The starting design was a helical minibinder of 84 residues, modelled against bacterial isopentenyl-diphosphate Delta-isomerase. All structures and outcomes described here were computed, and none was measured in an experiment.

Starting binder: PEELNLLLDVLIDPKYRDGKDQFRAFLEIYEAYKKREGREVKATEFIDALAAEAEKRLENGEITEEEAEKTYKFFGDLLSNKLT

Target: MVSFENDQLILVNNEDVSVGKMAKIECHLGSGHLHRGFSVFVFNAAGEVLLQRRSASKMLWPLYWSNACCSHPRYGESDTSAAHRRLREELGIRAELDFIYKFVYRAEYENIGVEHEMCSVWIGMAEAADVRVNENEISDWKFVSMDKLEKDLKTSPDTFTPWMKLEWLRLKNEFATLCPPRWQKRHES

A model of the two together, with the target as the first chain:
Amino acid sequence: MVSFENDQLILVNNEDVSVGKMAKIECHLGSGHLHRGFSVFVFNAAGEVLLQRRSASKMLWPLYWSNACCSHPRYGESDTSAAHRRLREELGIRAELDFIYKFVYRAEYENIGVEHEMCSVWIGMAEAADVRVNENEISDWKFVSMDKLEKDLKTSPDTFTPWMKLEWLRLKNEFATLCPPRWQKRHES
Amino acid sequence: PEELNLLLDVLIDPKYRDGKDQFRAFLEIYEAYKKREGREVKATEFIDALAAEAEKRLENGEITEEEAEKTYKFFGDLLSNKLT
């Protein structure tokens, strides 16, 4: 018998109030169901942005470029705990994360699946030497300059996940002083 | 049962290595299964039925342990971080 209990997501309304739980696969079929999610952006000291290329084995948006980490809290898990957990699981990174903002988006991948998320956006710092990718989930990764990222978003927008495009635009326009964060050196004395 | 066996045959077929292609097959066959049942069937119920059929085929010697592992991997992927 297959167990589905560890993969229960948090259903929410548009005010981010929990209204129940639902199996992950059910959340992403049909028209989708609004659930909590998160997105993590990681910068290095040089101000470059960490990108991952999603594994070919991903069922939704395989081989797309995206920000450092995107996932979902499990039912009963906080956004903070889930963001740190997944950053470690996907990239091996242990970093302080700062919450920046939250928004709702909906995106369909072809006719096979949907993301509909109340998504919290987080920022942290790491260096390439800290990265240990989970090759089951990530096919490639790199740090790129913000100028390079902007150019690639203009010339090849369909190679990037839809949520990253929305999130990067807002970070750049409304939170530019945090890209990169200033706190990367605050524990040096 | 016909839908379950059809999907299992797809999952062990080496030309269906792309998670997207396997997921498309899952969705198509899941729709056929729901139509045959004549009722609403949760995806989790369909996955349970599929897992039970894979176990039966392994016990009967109809698939190898390696082929069974491929199907269990797909179930794990559906329920894991590879779905999204």

The binder sat on the target through three helices and its C-terminal tail. Helix 2 laid F23 against target L29, M59, L60 and I112, while its K20 and R24 formed salt bridges with target E110. Helices 3 and 4 covered the nonpolar target residues V2, F4, I25 and M59. The tail, S80 to T84, hydrogen bonded to the target largely through its backbone.

The first variant, A43L, ranked far worse than the start, which remained the reference, meaning the best design so far. In helix 3, alanine had rested on target I25 and made a backbone hydrogen bond to target E26. Leucine kept only the I25 contact, and binder F26 came away from that residue. The larger side chain probably prevented the helix from approaching closely.

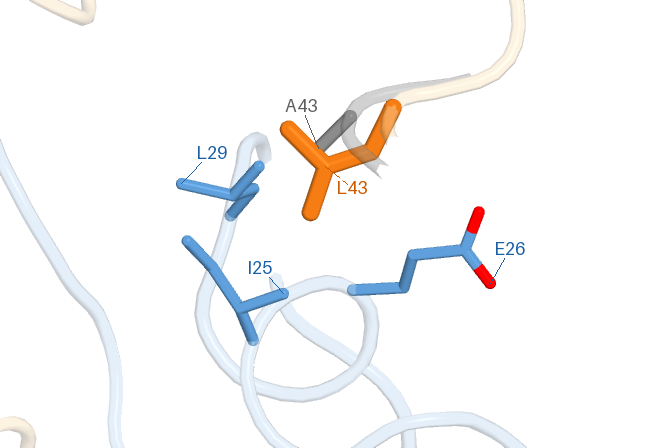
A43L beside target I25, E26 and L29, with the old side chain in gray, the new one in orange and target residues in blue. Only one of the repeated predictions is pictured each time, with dashes for its possible hydrogen bonds; the text follows the consensus of the predictions, so the two can differ.

T84G was predicted to destabilize the complex. The terminal threonine had hydrogen bonded to target K24 and R54 and touched target H28 and H72, whereas glycine held no lasting contact. Neighbouring tail residues lost some packing too, suggesting that a side chain here helped settle the end of the chain.

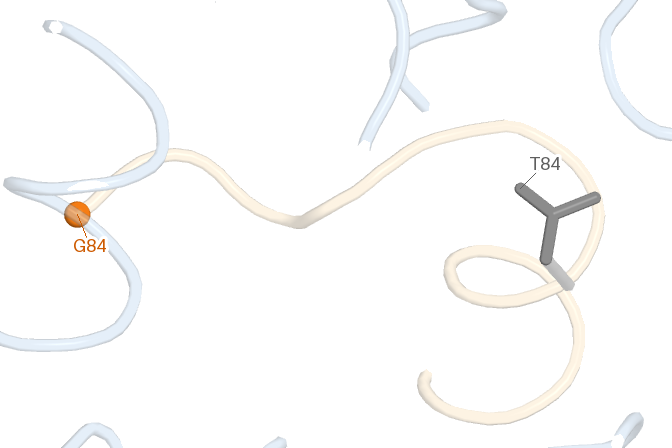
T84G, with the old binder superimposed on the new pose.

The helix 4 swap D77R was predicted to be tolerated, ranking level with the reference. Aspartate had only grazed target M59, while arginine lay against it and hydrogen bonded to the backbone of target S57. Binder K82 lost its own hydrogen bond to S57, so the changes may have cancelled. The swap was not kept.

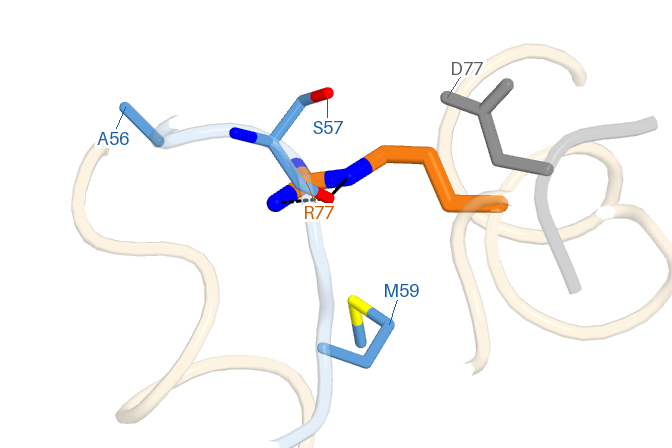
D77R with target A56, S57 and M59.

L83Y came out behind in the prediction. This tail leucine had nestled among target K24, I25 and M59, with its backbone bonded to that of target L60. Tyrosine still found nonpolar partners, but the backbone bond disappeared, as did the hydrogen bond from binder T84 to target K24. The ring may have nudged the tail out of place.

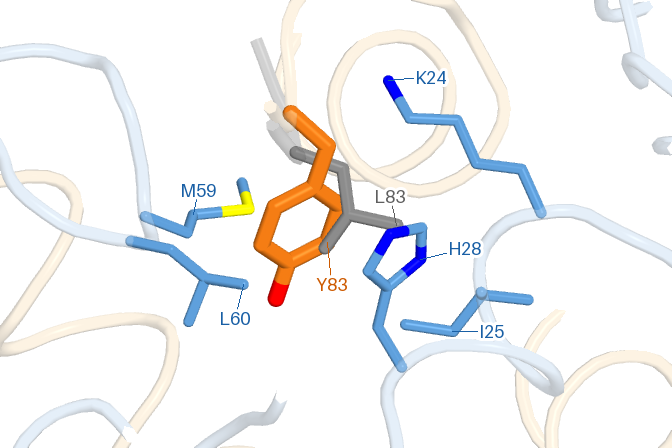
L83Y among target K24, I25, H28, M59 and L60.

With L79F, the ranking was essentially unchanged, and leucine stayed. At the end of helix 4, leucine had touched target V2 and F4, while phenylalanine touched target F4 and I25. This looked like an even exchange on a nonpolar surface with room for either residue.

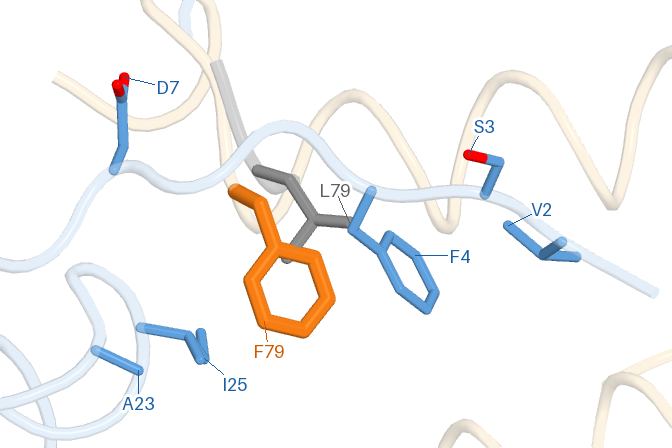
L79F near target V2, F4 and I25.

S80G was predicted to bind far more tightly and became the reference. Both residues made the same backbone hydrogen bond to target K24. The new contacts appeared in helix 4, where binder Y72 reached target V2 and F4, and binder F75 also met F4. Glycine allows backbone angles that other residues find costly, so it may have eased the turn into the tail and let the helix seat better.

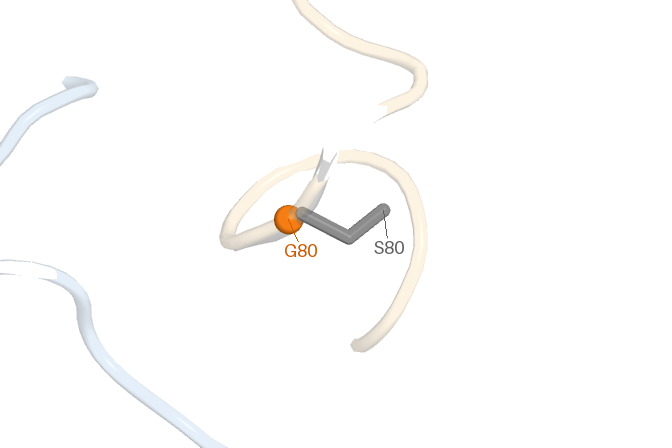
The S80G site in close-up.

On this background, L83R was predicted to be severely damaging. Leucine had contacted target K24, I25, H28 and M59 and bonded to the target L60 backbone, but arginine found no stable partner. Binder N81 lost its hold on target K58 and E137, and binder F74 left target M59. A long, charged side chain apparently could not occupy this largely nonpolar site.

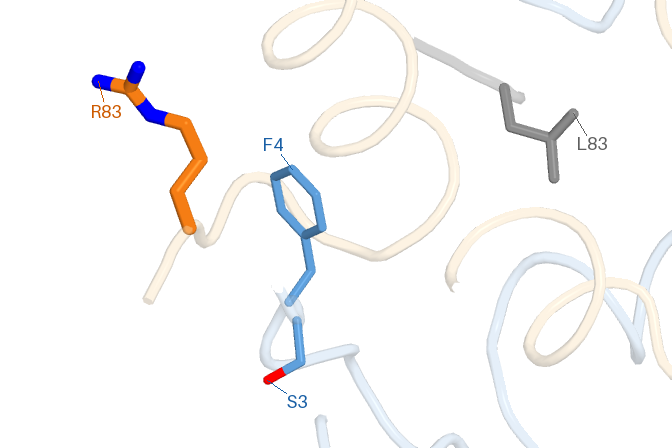
L83R with target S3 and F4, the old binder overlaid on the new pose.

Y30H made no appreciable difference to the prediction and was set aside. The helix 2 tyrosine had only brushed target E26 and L29, and histidine made no consistent contact, so there seemed to be little to lose at this edge of the interface.

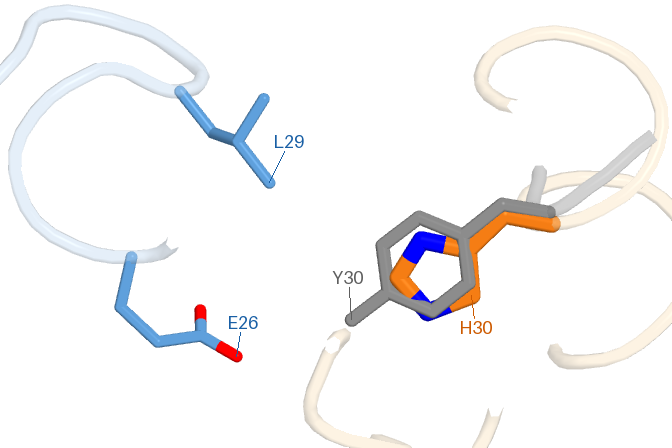
Y30H beside target E26 and L29.

The double swap L83V/T84N ranked far worse than the reference. Valine kept the backbone bond to target L60 but no longer reached target M59. Asparagine exchanged the threonine's contacts for new ones, including hydrogen bonds to target R54 and E115, and binder F23 lost target L29 and L60. The polar gains apparently did not repay the lost packing, though neither swap could be blamed alone.

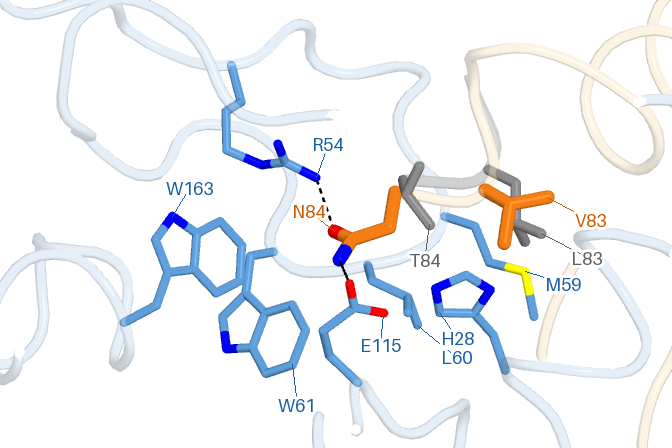
L83V/T84N with target H28, R54, M59, L60, W61 and E115.

N81D/L83I was predicted to bind more weakly. In the tail, asparagine had lain against target R86 and E137. Aspartate formed salt bridges with target K24 and R86, but also brought its negative charge close to target D7, E89 and E137. Isoleucine lost the leucine's contacts with target I25 and H28. Repulsion, a poorer fit or both could have explained the result.

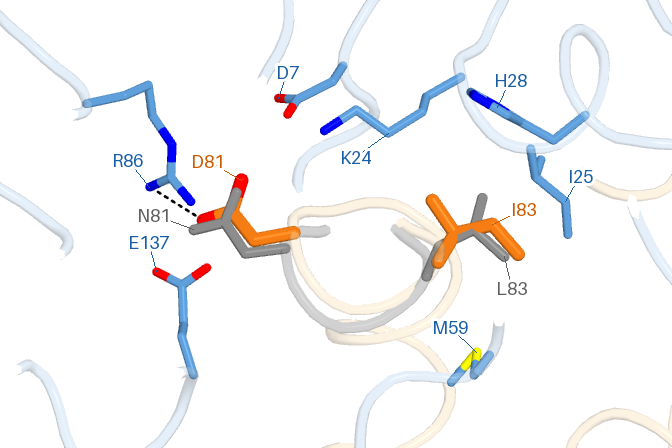
N81D/L83I with target D7, K24, I25, H28, M59, R86 and E137.

D18I/L27V came out ahead in the prediction, and both swaps were carried forward. Loop position 18 skimmed target A56 before and after, and valine in helix 2 retained the leucine's contact with target I112, so the direct contacts did not explain the gain. Elsewhere, binder K20, Y30 and L79 gained packing against target E110, L29 and I25 respectively, perhaps reflecting a small shift in seating.

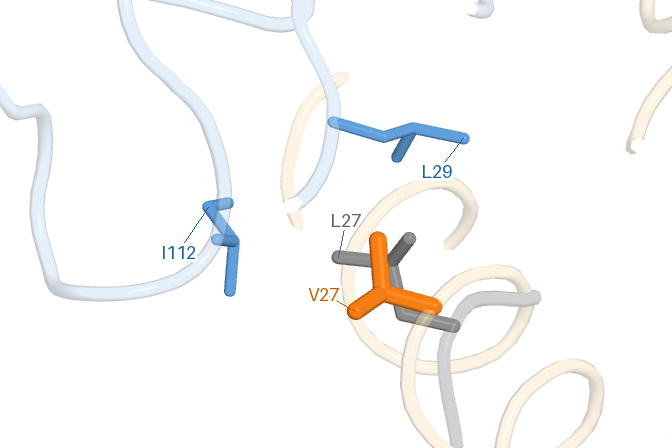
L27V next to target L29 and I112.

F23V/T84E was predicted to destabilize the complex strongly. Phenylalanine had spanned target I25, L29, M59, L60 and I112, of which valine reached only M59 and I112. Glutamate replaced the threonine's hydrogen bond to target K24 with a salt bridge and bonded to target S71, but left target H28. Losing the broad aromatic cover was a plausible cause, although the swaps were not tested separately.

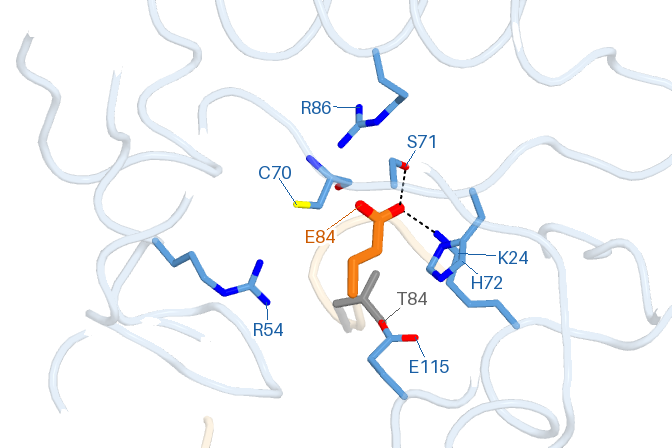
T84E among target K24, R54, S71 and H72.

R24W/L83F fell far behind the reference in the prediction. Tryptophan in helix 2 still leaned on target I112 but could not replace the arginine's salt bridge with target E110. Phenylalanine kept all the leucine's partners, yet neighbouring binder K82 lost hydrogen bonds to target S57 and N136. Either the missing charge pair or a displaced tail may have contributed.

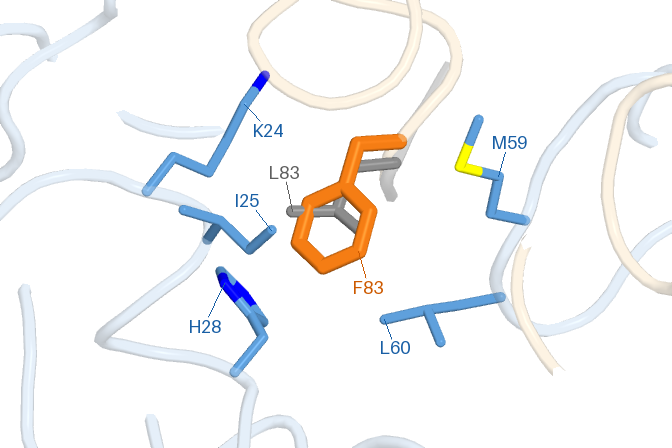
L83F with target K24, I25, H28, M59 and L60.

The triple swap E2P/Y30H/T44H was predicted to be advantageous and became the reference. Position 2 had no steady target contact in either form, and H30 loosened the tyrosine's contact with target L29. In helix 3, threonine had only lightly touched target N6, I25 and E26, whereas histidine packed against N6 and hydrogen bonded to it. Binder L83 also gained packing on target L60, while binder T84 let go of target K24. The new polar contact was a reasonable explanation, but no variant isolated it.

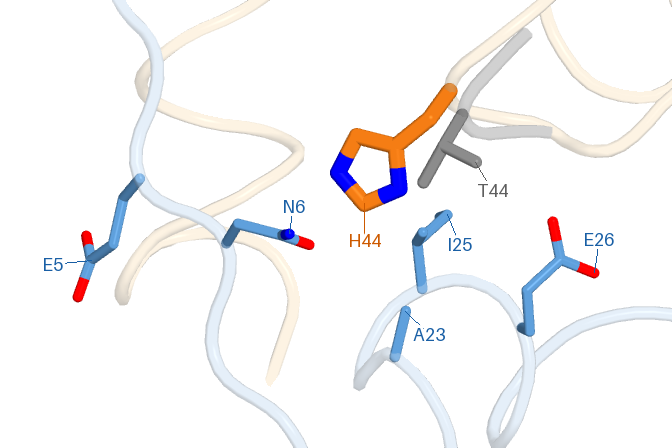
T44H near target E5, N6, I25 and E26.

H30Y/E55Y/G80Y ranked worse. Restoring Y30 recovered contact with target L29, and Y55 in helix 3 lost the glutamate's faint touch on target M1. Y80 kept the backbone bond to target K24, but binder F75 left target F4 and binder H44 lost its hydrogen bond to target N6. This fitted a preference for glycine at the start of the tail without proving it.

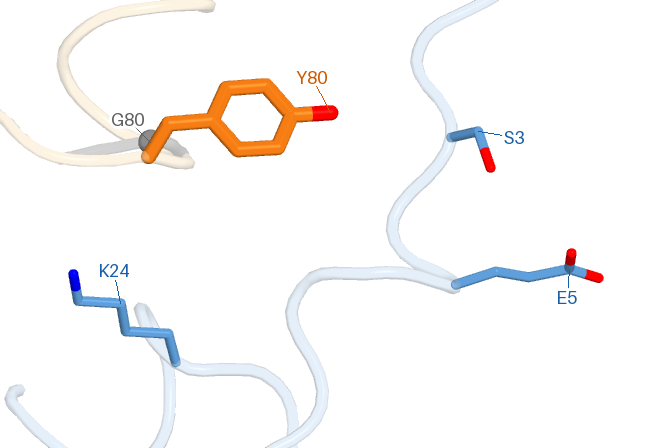
G80Y with target S3, E5 and K24.

Weaker binding was predicted for N81D/L83I/T84D. Unlike the threonine it replaced, D84 formed salt bridges with target K24 and R86 and hydrogen bonds to target S71 and H72. D81 also paired with R86 but sat near the acidic target D7 and E137, and I83 lost both packing and the backbone bond with target L60. These costs may have outweighed the added polar contacts.

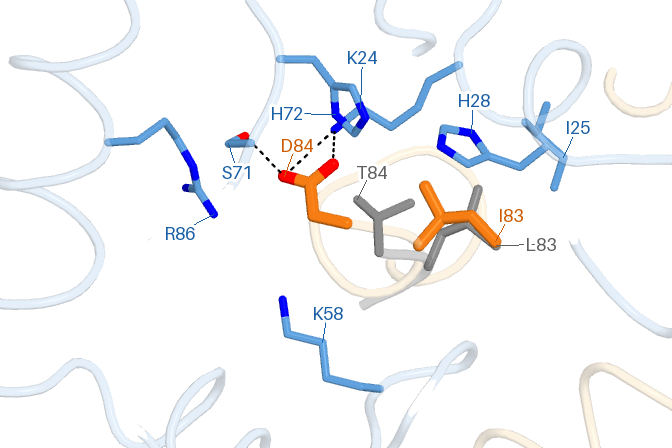
L83I/T84D among target K24, I25, H28, S71, H72 and R86.

K42R/L78F was predicted to be highly damaging. Both positions kept their partners: target E26 for loop residue 42, and target I25 and M59 for residue 78 in helix 4. However, binder L83 lost packing against target H28 and L60. Since positions 78 and 83 shared a patch of the target, the larger ring may have crowded the tail, though an effect of arginine could not be excluded.

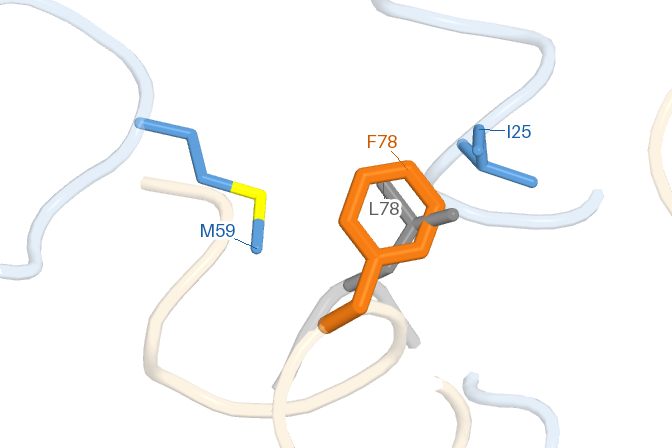
L78F against target I25 and M59.

K42T ranked about even with the reference and was not adopted. Threonine kept little of the lysine's contact with target E26, suggesting that this contact mattered little or was offset by binder T84 regaining target K24.

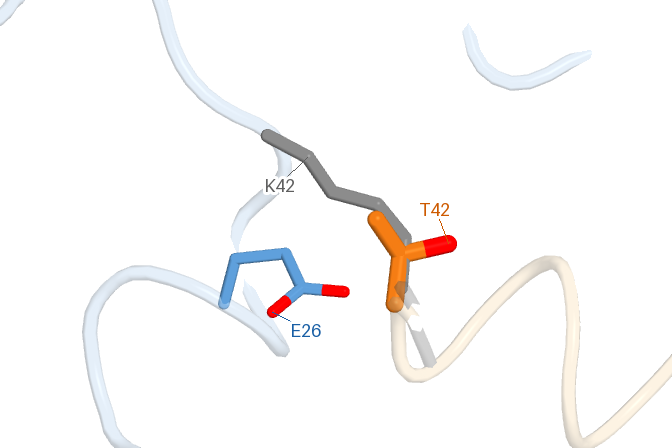
K42T beside target E26.

The best design overall carried E2P/D18I/L27V/Y30H/T44H/S80G. It ranked far better than the start, and its interface was predicted with confidence.

Final binder: PPELNLLLDVLIDPKYRIGKDQFRAFVEIHEAYKKREGREVKAHEFIDALAAEAEKRLENGEITEEEAEKTYKFFGDLLGNKLT

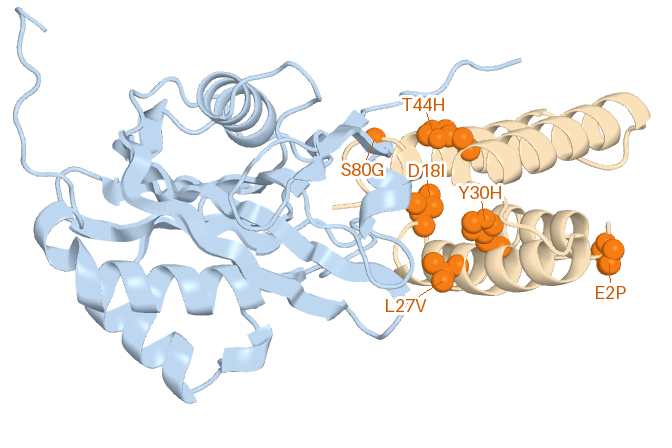
The whole final complex, with the target in pale blue, the binder in pale orange and side chains that differ from the start as orange spheres.

Against this target, the predictions favored a binder with a closely fitted nonpolar centre: aromatic F23 across target L29, M59, L60 and I112, and leucines at 78 and 83 against target I25 and M59. Every variant that replaced L83 ranked lower, with tyrosine and arginine each doing so alone. Small residues were preferred at two binder positions, alanine at 43 and glycine at 80, the latter accompanying the packing of helix 4 on target V2 and F4.

Around that centre, the favored binder kept basic K20 and R24 beside target E110, a histidine at 44 bonded to target N6, and a tail held by backbone hydrogen bonds, with neutral, polar N81 and T84. Support for most of these came from contacts or combined swaps and was less direct. Binder positions 30, 42, 77 and 79 each tolerated a single swap. The predictions argued against adding bulk at 43, removing the side chain at 84 and, more tentatively, shrinking 23, enlarging 78 or adding salt bridges in the tail at the expense of packing and backbone hydrogen bonds.